The target was a GYD domain-containing protein from a Chloroflexota bacterium, possibly a single domain of a longer chain. The site spanned a helical face rich in hydrophobic side chains, the neighboring strands, and a loop carrying an exposed tryptophan.

Target sequence: MVRHRLHFVVALGRYNEGVQWVREMNEACRKAGCVEGRLWAIGFGNTNECVLEYEYPDIATMDSDVTKFQSTAETMAIFRRGTQVRAPEHWPWDELLVEAPLLA

Starting nanobody: QVQLVESGGGSVQAGGSLRLSCAASGYTFSKYAYAWFRQAPGKGDERVAVISSDGSSTNYADSVKGRFTISQDNAKNTVYLQMNSLKPEDTALYYCASGSNPKYVKFMINWGQGTQVTVSS

Co-folded model of the target and the binder:
Amino acid sequence: MVRHRLHFVVALGRYNEGVQWVREMNEACRKAGCVEGRLWAIGFGNTNECVLEYEYPDIATMDSDVTKFQSTAETMAIFRRGTQVRAPEHWPWDELLVEAPLLA
Amino acid sequence: QVQLVESGGGSVQAGGSLRLSCAASGYTFSKYAYAWFRQAPGKGDERVAVISSDGSSTNYADSVKGRFTISQDNAKNTVYLQMNSLKPEDTALYYCASGSNPKYVKFMINWGQGTQVTVSS
């Protein structure tokens, strides 16, 4: 199991625009047959801090999904638009988590 | 404020050359890999060139290999795309992106607005 997490901050006063951006992204992903993301809001900490998370069974499935995402004009256009709702003083960052096998 | 700003686009005759610039503003230029993408009307985005964060590794789309060169200047926080032997098929909106994994578009986490390149026959 692998998870890609995009950490970002929505501009102050624009949180609902950030949520709407994720809804639009998921609708486009559903239409294209791509994996939909899950939005996490930070329960306490910095205001409007968010995590958009994608989950895949393995790296090969992630590669296939990202290739499909990239080749679809609607998904790319919506994804690029996300820069307009982010707080400009907070640089986004991402991480890829790979499930560690438990020792058997 | 963290931004990527492209410049250097314009109109050129087939066979001509252009150099695009992507100026990065923000805290850490050398932490990220950079890529140039292009979008022709009605098509998905094509990743045309990628450079690793330390500048030691580059990769190109087959459609531009041998004609385009990506480079960076860490002192100026700027990524360049040298485009030679331009063809009408190279007409597109060109934009730069930064991220931690240059192989995957979803890992490009910052995007510029783009600069138009038009190649006439």

Every structure and outcome here was computed, and no affinity was measured. Numbering runs sequentially along each chain rather than following an antibody scheme.

At the start, the binder's CDR3 loop stretched from the target's helical face, around Met62, Val66 and Phe69, to its Trp93 and Asp94. CDR1 rested on target Trp91, while binder framework residues Asp45 and Trp111 met target Met76 and Arg80. Each design made a pair of swaps in the incumbent, the best binder up to that point.

## Design 1: Y104R and K106M

The run tried Y104R with K106M, and binding dropped, per the model. In CDR3, binder Tyr104 had lain against target Met62, Asp63 and Val66, hydrogen-bonding to Asp63. Binder Lys106 had reached Tyr54, Val66 and Phe69, with a hydrogen bond to Tyr56 and a salt bridge to Asp65. Arginine gave up the ring and methionine the charge, but the variant could not be placed reliably, so the cause stayed unclear.

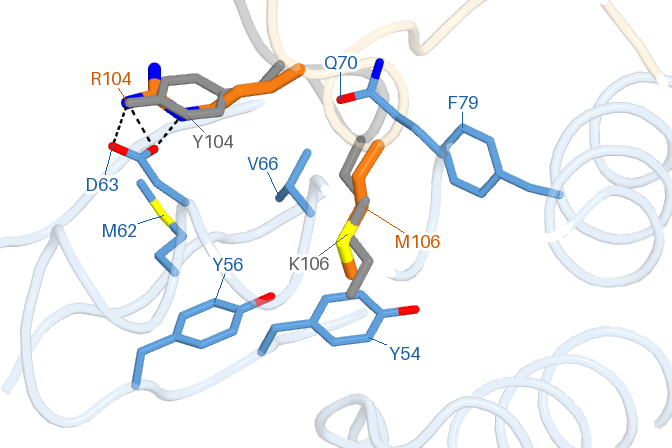
K106M and Y104R near target Tyr54, Tyr56, Met62 and Asp63, with old side chains gray, new ones orange and target residues blue. In every panel, a dashed line is a polar contact in that particular model; the text goes by what most predictions agree on, which may be fewer bonds.

## Design 2: Y104G and I109S

Once Y104G and I109S were introduced, the binder was predicted to hold the target more loosely. Binder Ile109, also in CDR3, had nestled against target Leu6, Pro92, Trp93 and Asp94. No dependable pose emerged, but glycine and serine both stripped away nonpolar surface that had presumably helped seat the loop.

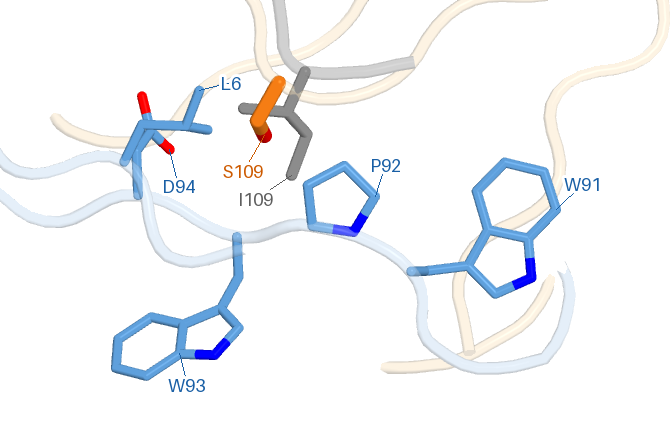
I109S beside target Leu6, Pro92, Trp93 and Asp94.

## Design 3: S100H and Y104N

With S100H and Y104N, the modelled association seemed to deteriorate. Binder Ser100 in CDR3 had hydrogen-bonded to target Asp94. Histidine might have crowded that spot, or asparagine might have been too small to cover Met62 and Val66 as tyrosine had. The new arrangement was too uncertain to tell.

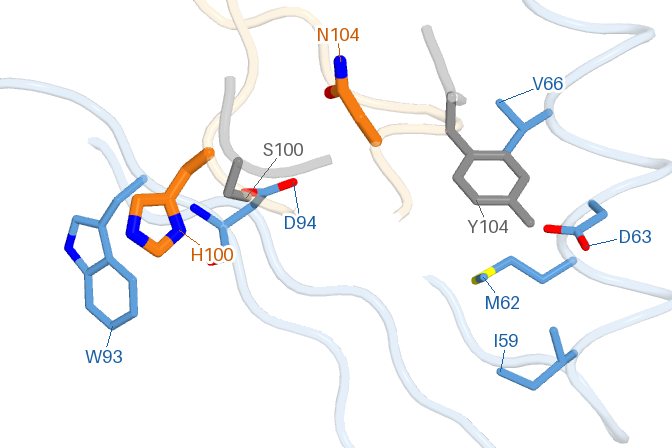
Y104N and S100H near target Met62, Asp63, Val66 and Asp94.

## Design 4: Y27Q and F107M

Applied to the incumbent, Y27Q and F107M were about binding-neutral in the prediction. Binder Tyr27 in CDR1 had leaned on target Trp91, whereas glutamine found no lasting partner. In CDR3, Phe107 had touched target His4, Met62 and Leu96, and methionine kept only His4. Neither ring seemed essential, though the starting design stayed in place.

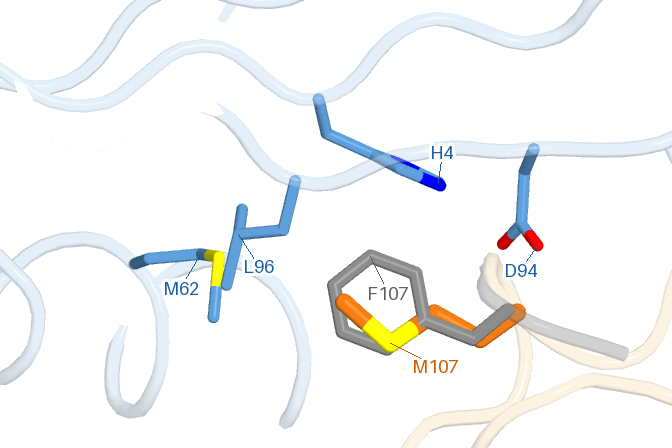
F107M among target His4, Met62, Asp94 and Leu96.

## Design 5: Y27I and F107E

As a result of Y27I and F107E, predicted affinity was lost. The same binder rings were gone, from target Trp91 and from the patch by His4, but this time the pose was unresolved. Glutamate may have been repelled by nearby target Asp94, or branched isoleucine may have fitted CDR1 poorly.

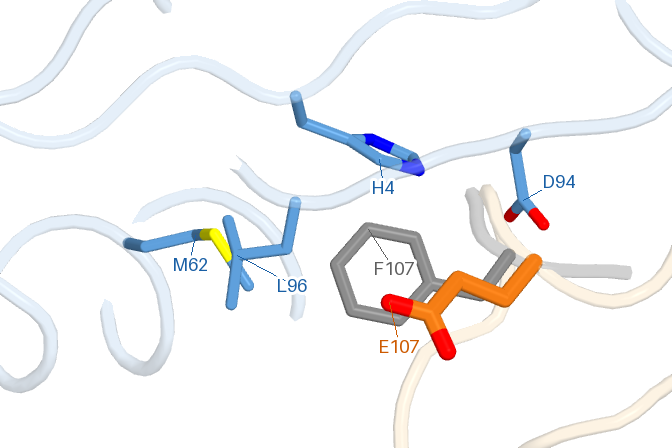
F107E near target His4, Met62, Asp94 and Leu96.

## Design 6: Y32L and Y104Q

Next to the incumbent, the Y32L and Y104Q variant was predicted to bind worse. Binder Tyr32 in CDR1 had both pressed against target Trp91 and hydrogen-bonded to it. Leucine had no ring or hydroxyl to offer, and glutamine lacked the flat face Tyr104 had laid on the helix. Either loss could have mattered, and the model settled on no clear complex.

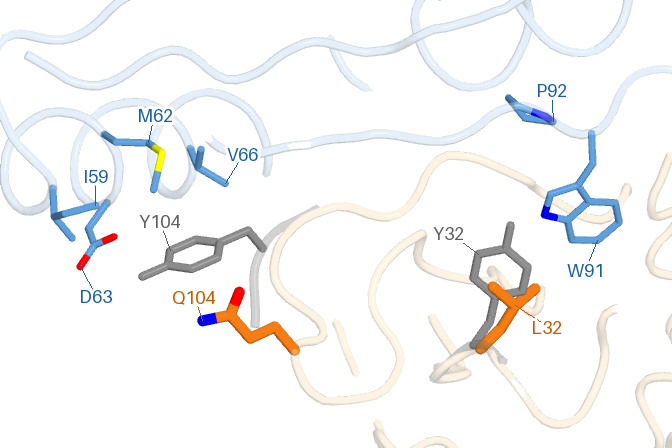
Y104Q and Y32L laid onto the earlier design's pose, near target Met62, Asp63, Val66 and Trp91.

## Design 7: Y32F and F107Q

Y32F and F107Q came next, and modelled binding rose. Binder Phe32 stayed against target Trp91 without the old hydrogen bond. Gln107 left the patch formed by His4, Met62 and Leu96 to lie against target Asp94 and hydrogen-bond with it, a role suited to a neutral amide.

Elsewhere, binder Gly44 gained a backbone hydrogen bond with target Ser71, Tyr95 lost its bond to Arg80, and Lys106 traded Val66 for Phe79. The gain could not be assigned to either swap, and both passed into the new incumbent.

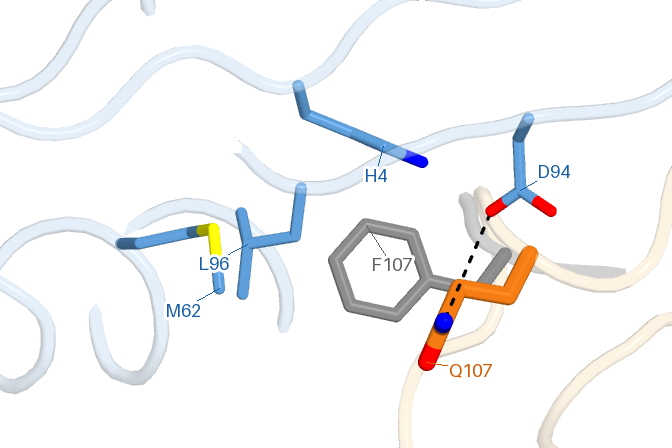
F107Q with target His4, Met62, Asp94 and Leu96.

## Design 8: S100R and Y104E

Once S100R and Y104E were in place, the binder was expected to bind far more loosely. Arginine replaced the serine bonded to target Asp94, and glutamate replaced the ring covering Met62, Asp63 and Val66. The pose was unreliable, but an acid beside target Asp63 was a plausible source of repulsion.

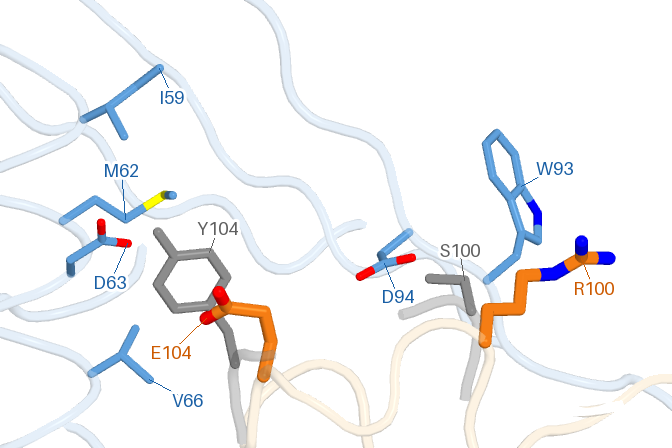
Y104E and S100R near target Met62, Asp63, Val66 and Asp94.

## Design 9: S100R and N110L

With S100R and N110L, the computed association seemed to improve. Binder Arg100 gave up serine's bond to target Asp94 and only grazed Trp93. In CDR3, Leu110 kept asparagine's contact with target Trp91 but not its hydrogen bond to Arg86. The backbone of binder Val2 now bonded to Arg86, while that of Ile109 let go.

These contacts did not readily explain the gain, but both swaps were carried forward. Arg100's presence here suggested that Y104E had been the trouble in design 8.

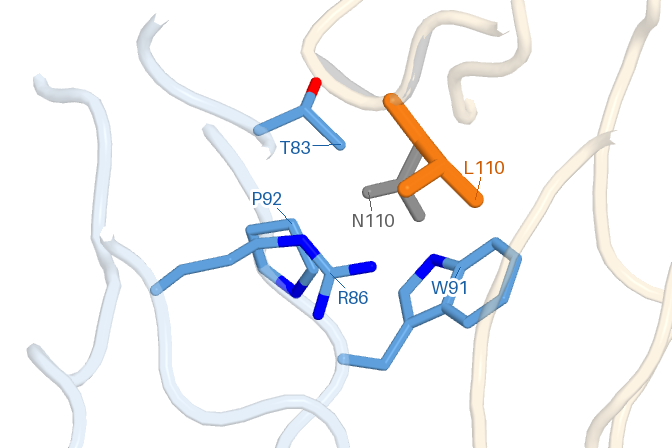
N110L near target Thr83, Arg86, Trp91 and Pro92.

## Design 10: T28N and V105L

Applied to the new incumbent, T28N and V105L strongly disfavored predicted binding. Binder Thr28 in CDR1 had only brushed target Trp91, while Val105 in CDR3 sat against Phe69, Gln70 and Met76. Leucine may have been too long for that space, although without a trustworthy pose, a disturbance of CDR1 by asparagine remained possible too.

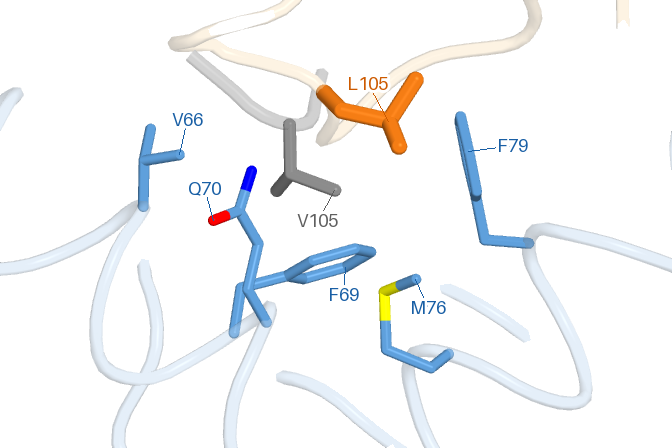
V105L among target Val66, Phe69, Gln70, Met76 and Phe79.

## Design 11: R100S and Y104H

As a result of R100S and Y104H, some modelled affinity was lost. Binder Ser100 recovered its hydrogen bond to target Asp94. His104 touched only Val66, forfeiting tyrosine's contact with Met62 and its bond to Asp63. The smaller ring apparently could not span the patch, though removing arginine may also have contributed.

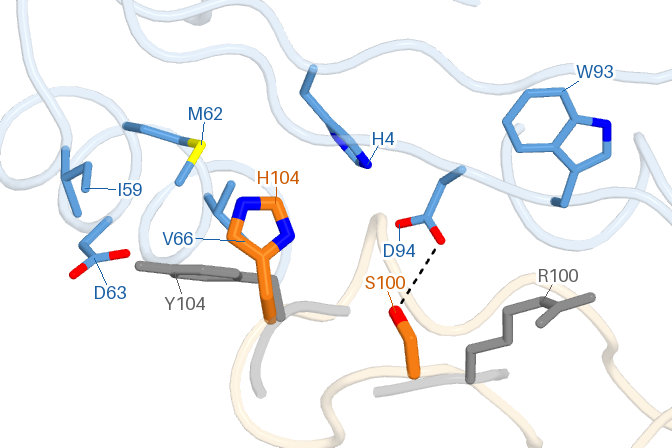
Y104H and R100S near target Met62, Asp63, Val66, Trp93 and Asp94.

## Design 12: Y104L and Q107R

Next to the incumbent, the Y104L and Q107R variant bound far worse in the model, which gave it no firm placement. Leucine retained some of binder Tyr104's hydrophobic character, but not its shape or its hydroxyl for target Asp63. Arginine might have suited Asp94 in charge, yet been too long for the space Gln107 had filled.

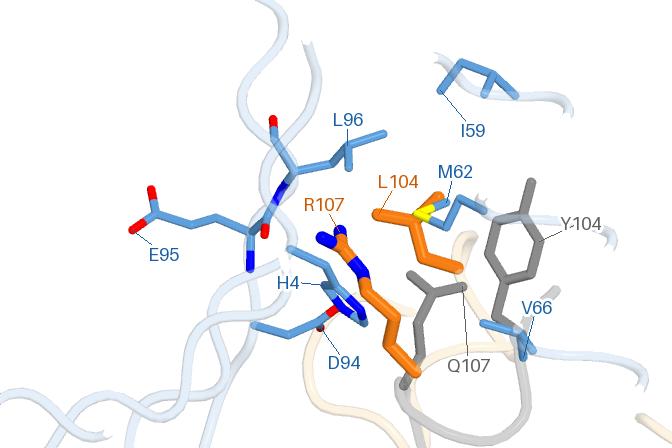
Y104L and Q107R laid onto the earlier design's pose, near target His4, Met62, Val66 and Asp94.

## Design 13: K106L and Q107S

The run tried K106L with Q107S, and binding rose sharply, per the model. Binder Leu106 kept lysine's contacts with target Tyr54, Phe69 and Phe79 while dropping the hydrogen bond to Tyr56 and the salt bridge to Asp65. Burying a charge is costly, so leucine plausibly suited this aromatic pocket better. Ser107 preserved the hydrogen bond to target Asp94 with less bulk.

Binder Arg100 now formed a salt bridge with Asp94 and bonded to its backbone, perhaps using room that glutamine had vacated. Binder Lys103 also paired with target Asp63, while Trp111 lost a backbone bond to Thr83. The swaps shared the credit, and this design became the incumbent.

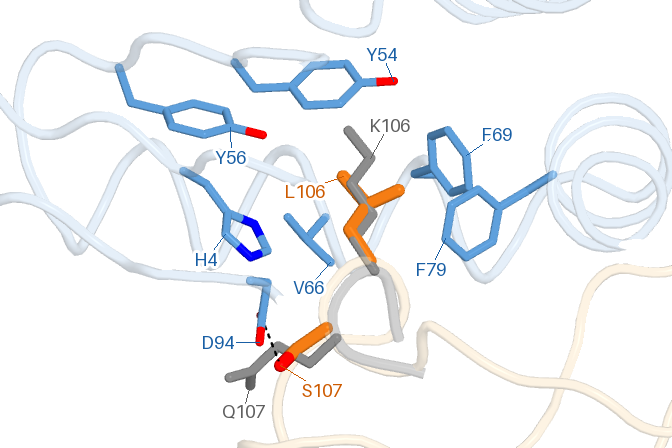
K106L and Q107S with target Tyr54, Tyr56, Phe69, Phe79 and Asp94.

## Design 14: R100K and L110D

Once R100K and L110D were made, the binder was predicted to grip the target more loosely. Binder Leu110 had by now been just skimming target Arg86, and aspartate gained a salt bridge there and a hydrogen bond to Thr83. Lys100, however, scarcely reached target Asp94. Arginine's longer, forked side chain may have been worth more than the new polar contacts.

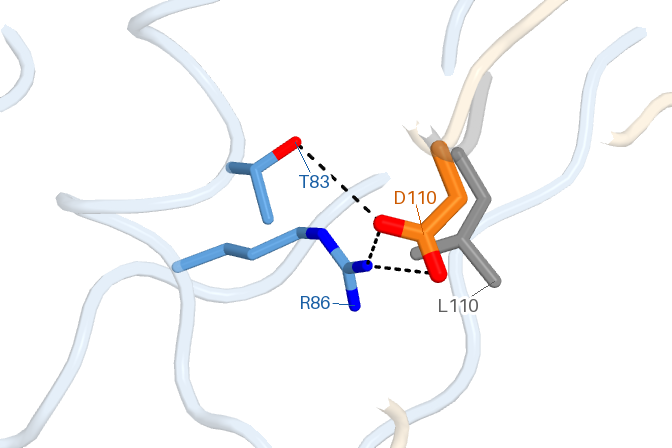
L110D beside target Thr83 and Arg86.

## Design 15: T28N and I109R

With T28N and I109R, the predicted association deteriorated badly. Binder Thr28 had come to rest on target Trp91, and Ile109 lay against Pro92 and Trp93. A long, charged arginine was probably ill suited to that nonpolar surface. However, the pose was uncertain, and T28N had also featured in design 10's large drop, so it remained a suspect.

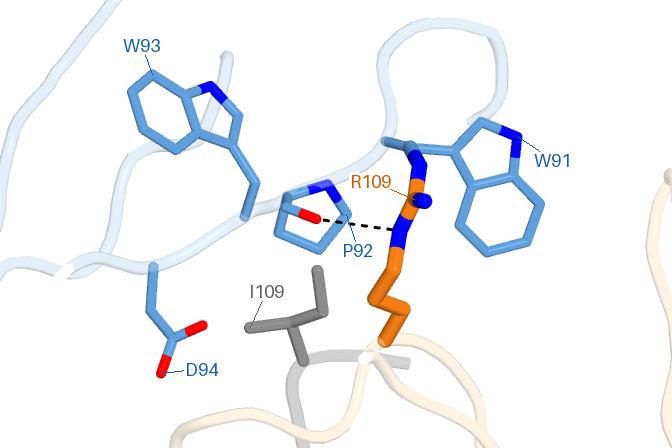
I109R near target Trp91, Pro92, Trp93 and Asp94.

## Design 16: V105S and L106Y

Applied to the incumbent, V105S and L106Y heavily disfavored computed binding, and no credible pose was found. Serine would have offered less cover than binder Val105 for target Phe69 and Met76. Tyrosine may have overfilled the space that Leu106 occupied among target Tyr54, Phe69 and Phe79.

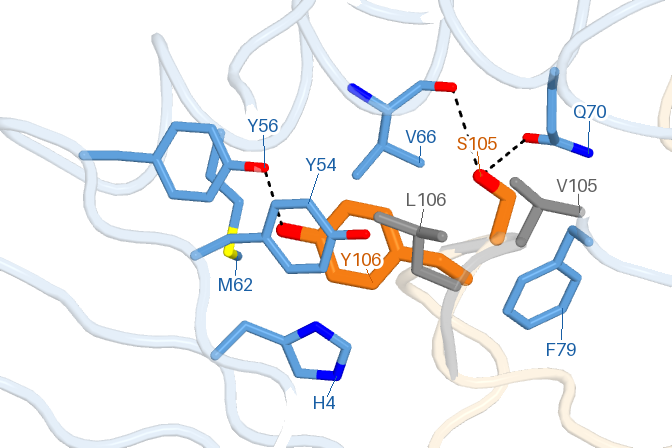
L106Y and V105S near target Tyr54, Tyr56, Val66, Gln70 and Phe79.

## Design 17: Y104E and I109F

As a result of Y104E and I109F, much predicted affinity was lost. Binder Phe109 still met target Pro92 and Trp93, adding contact with Asp94 and a backbone bond to Thr83. Glu104, though, gave up tyrosine's contacts and placed a negative charge close to target Asp63.

The binder's Arg100 and Lys103 salt bridges disappeared, as did Val105's contact with target Phe69. Repulsion at position 104 was a likely cause, though the larger Phe109 could also have displaced the loop.

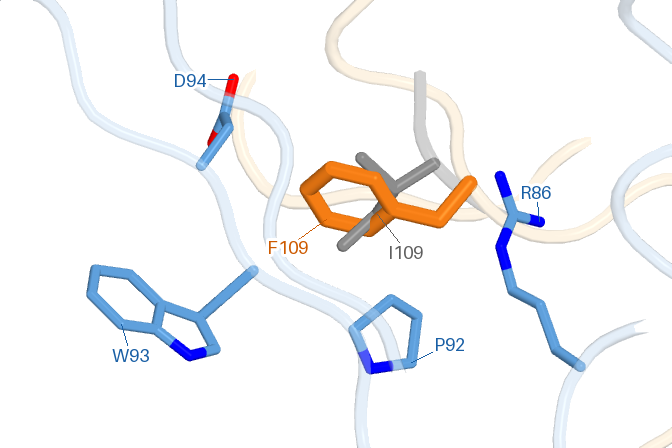
I109F beside target Arg86, Pro92, Trp93 and Asp94.

## What the predictions favor

The best binder was design 13, predicted to bind far better than the start and with a confidently modelled interface. It differed from the start by Y32F, S100R, K106L, F107S and N110L.

Final sequence: QVQLVESGGGSVQAGGSLRLSCAASGYTFSKFAYAWFRQAPGKGDERVAVISSDGSSTNYADSVKGRFTISQDNAKNTVYLQMNSLKPEDTALYYCASGRNPKYVLSMILWGQGTQVTVSS

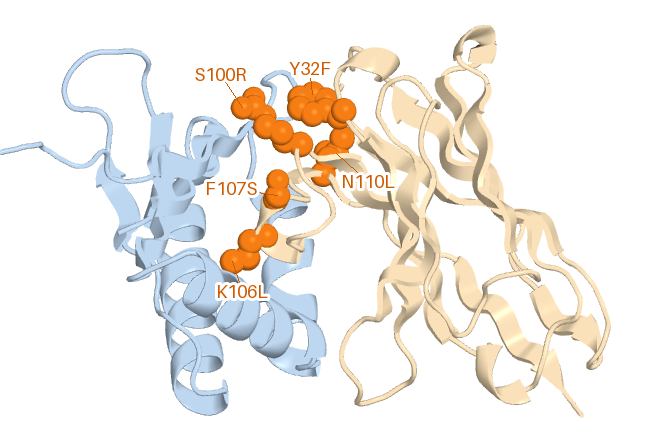
The whole final complex, with the target pale blue, the binder pale orange and the side chains that differ from the start as orange spheres.

The predictions favored a closely fitted hydrophobic stretch in CDR3: binder Tyr104 across target Met62 and Val66 with a hydrogen bond to Asp63, compact Val105 against Phe69 and Met76, and Leu106 in the aromatic pocket. Binder Ile109 covered target Pro92 and Trp93. Around this core they favored partners for the target's acids, with binder Lys103 at Asp63, and Arg100 and a small, neutral Ser107 at Asp94.

At the edges, an aromatic ring at binder position 32 met target Trp91 and needed no hydroxyl, while Tyr27 appeared more negotiable and Leu110 contributed little direct contact. Framework residues Asp45 and Trp111 held target Met76 and Arg80, but were never varied.

Because swaps came in pairs, the warnings are inferences. Every design that replaced binder Tyr104, Val105 or Ile109 was predicted to bind worse, as were both with asparagine at 28. The predictions also argued against acids at binder positions 104 and 107, beside the target's own acids, and against the bulk of tyrosine at 106 or arginine at 107.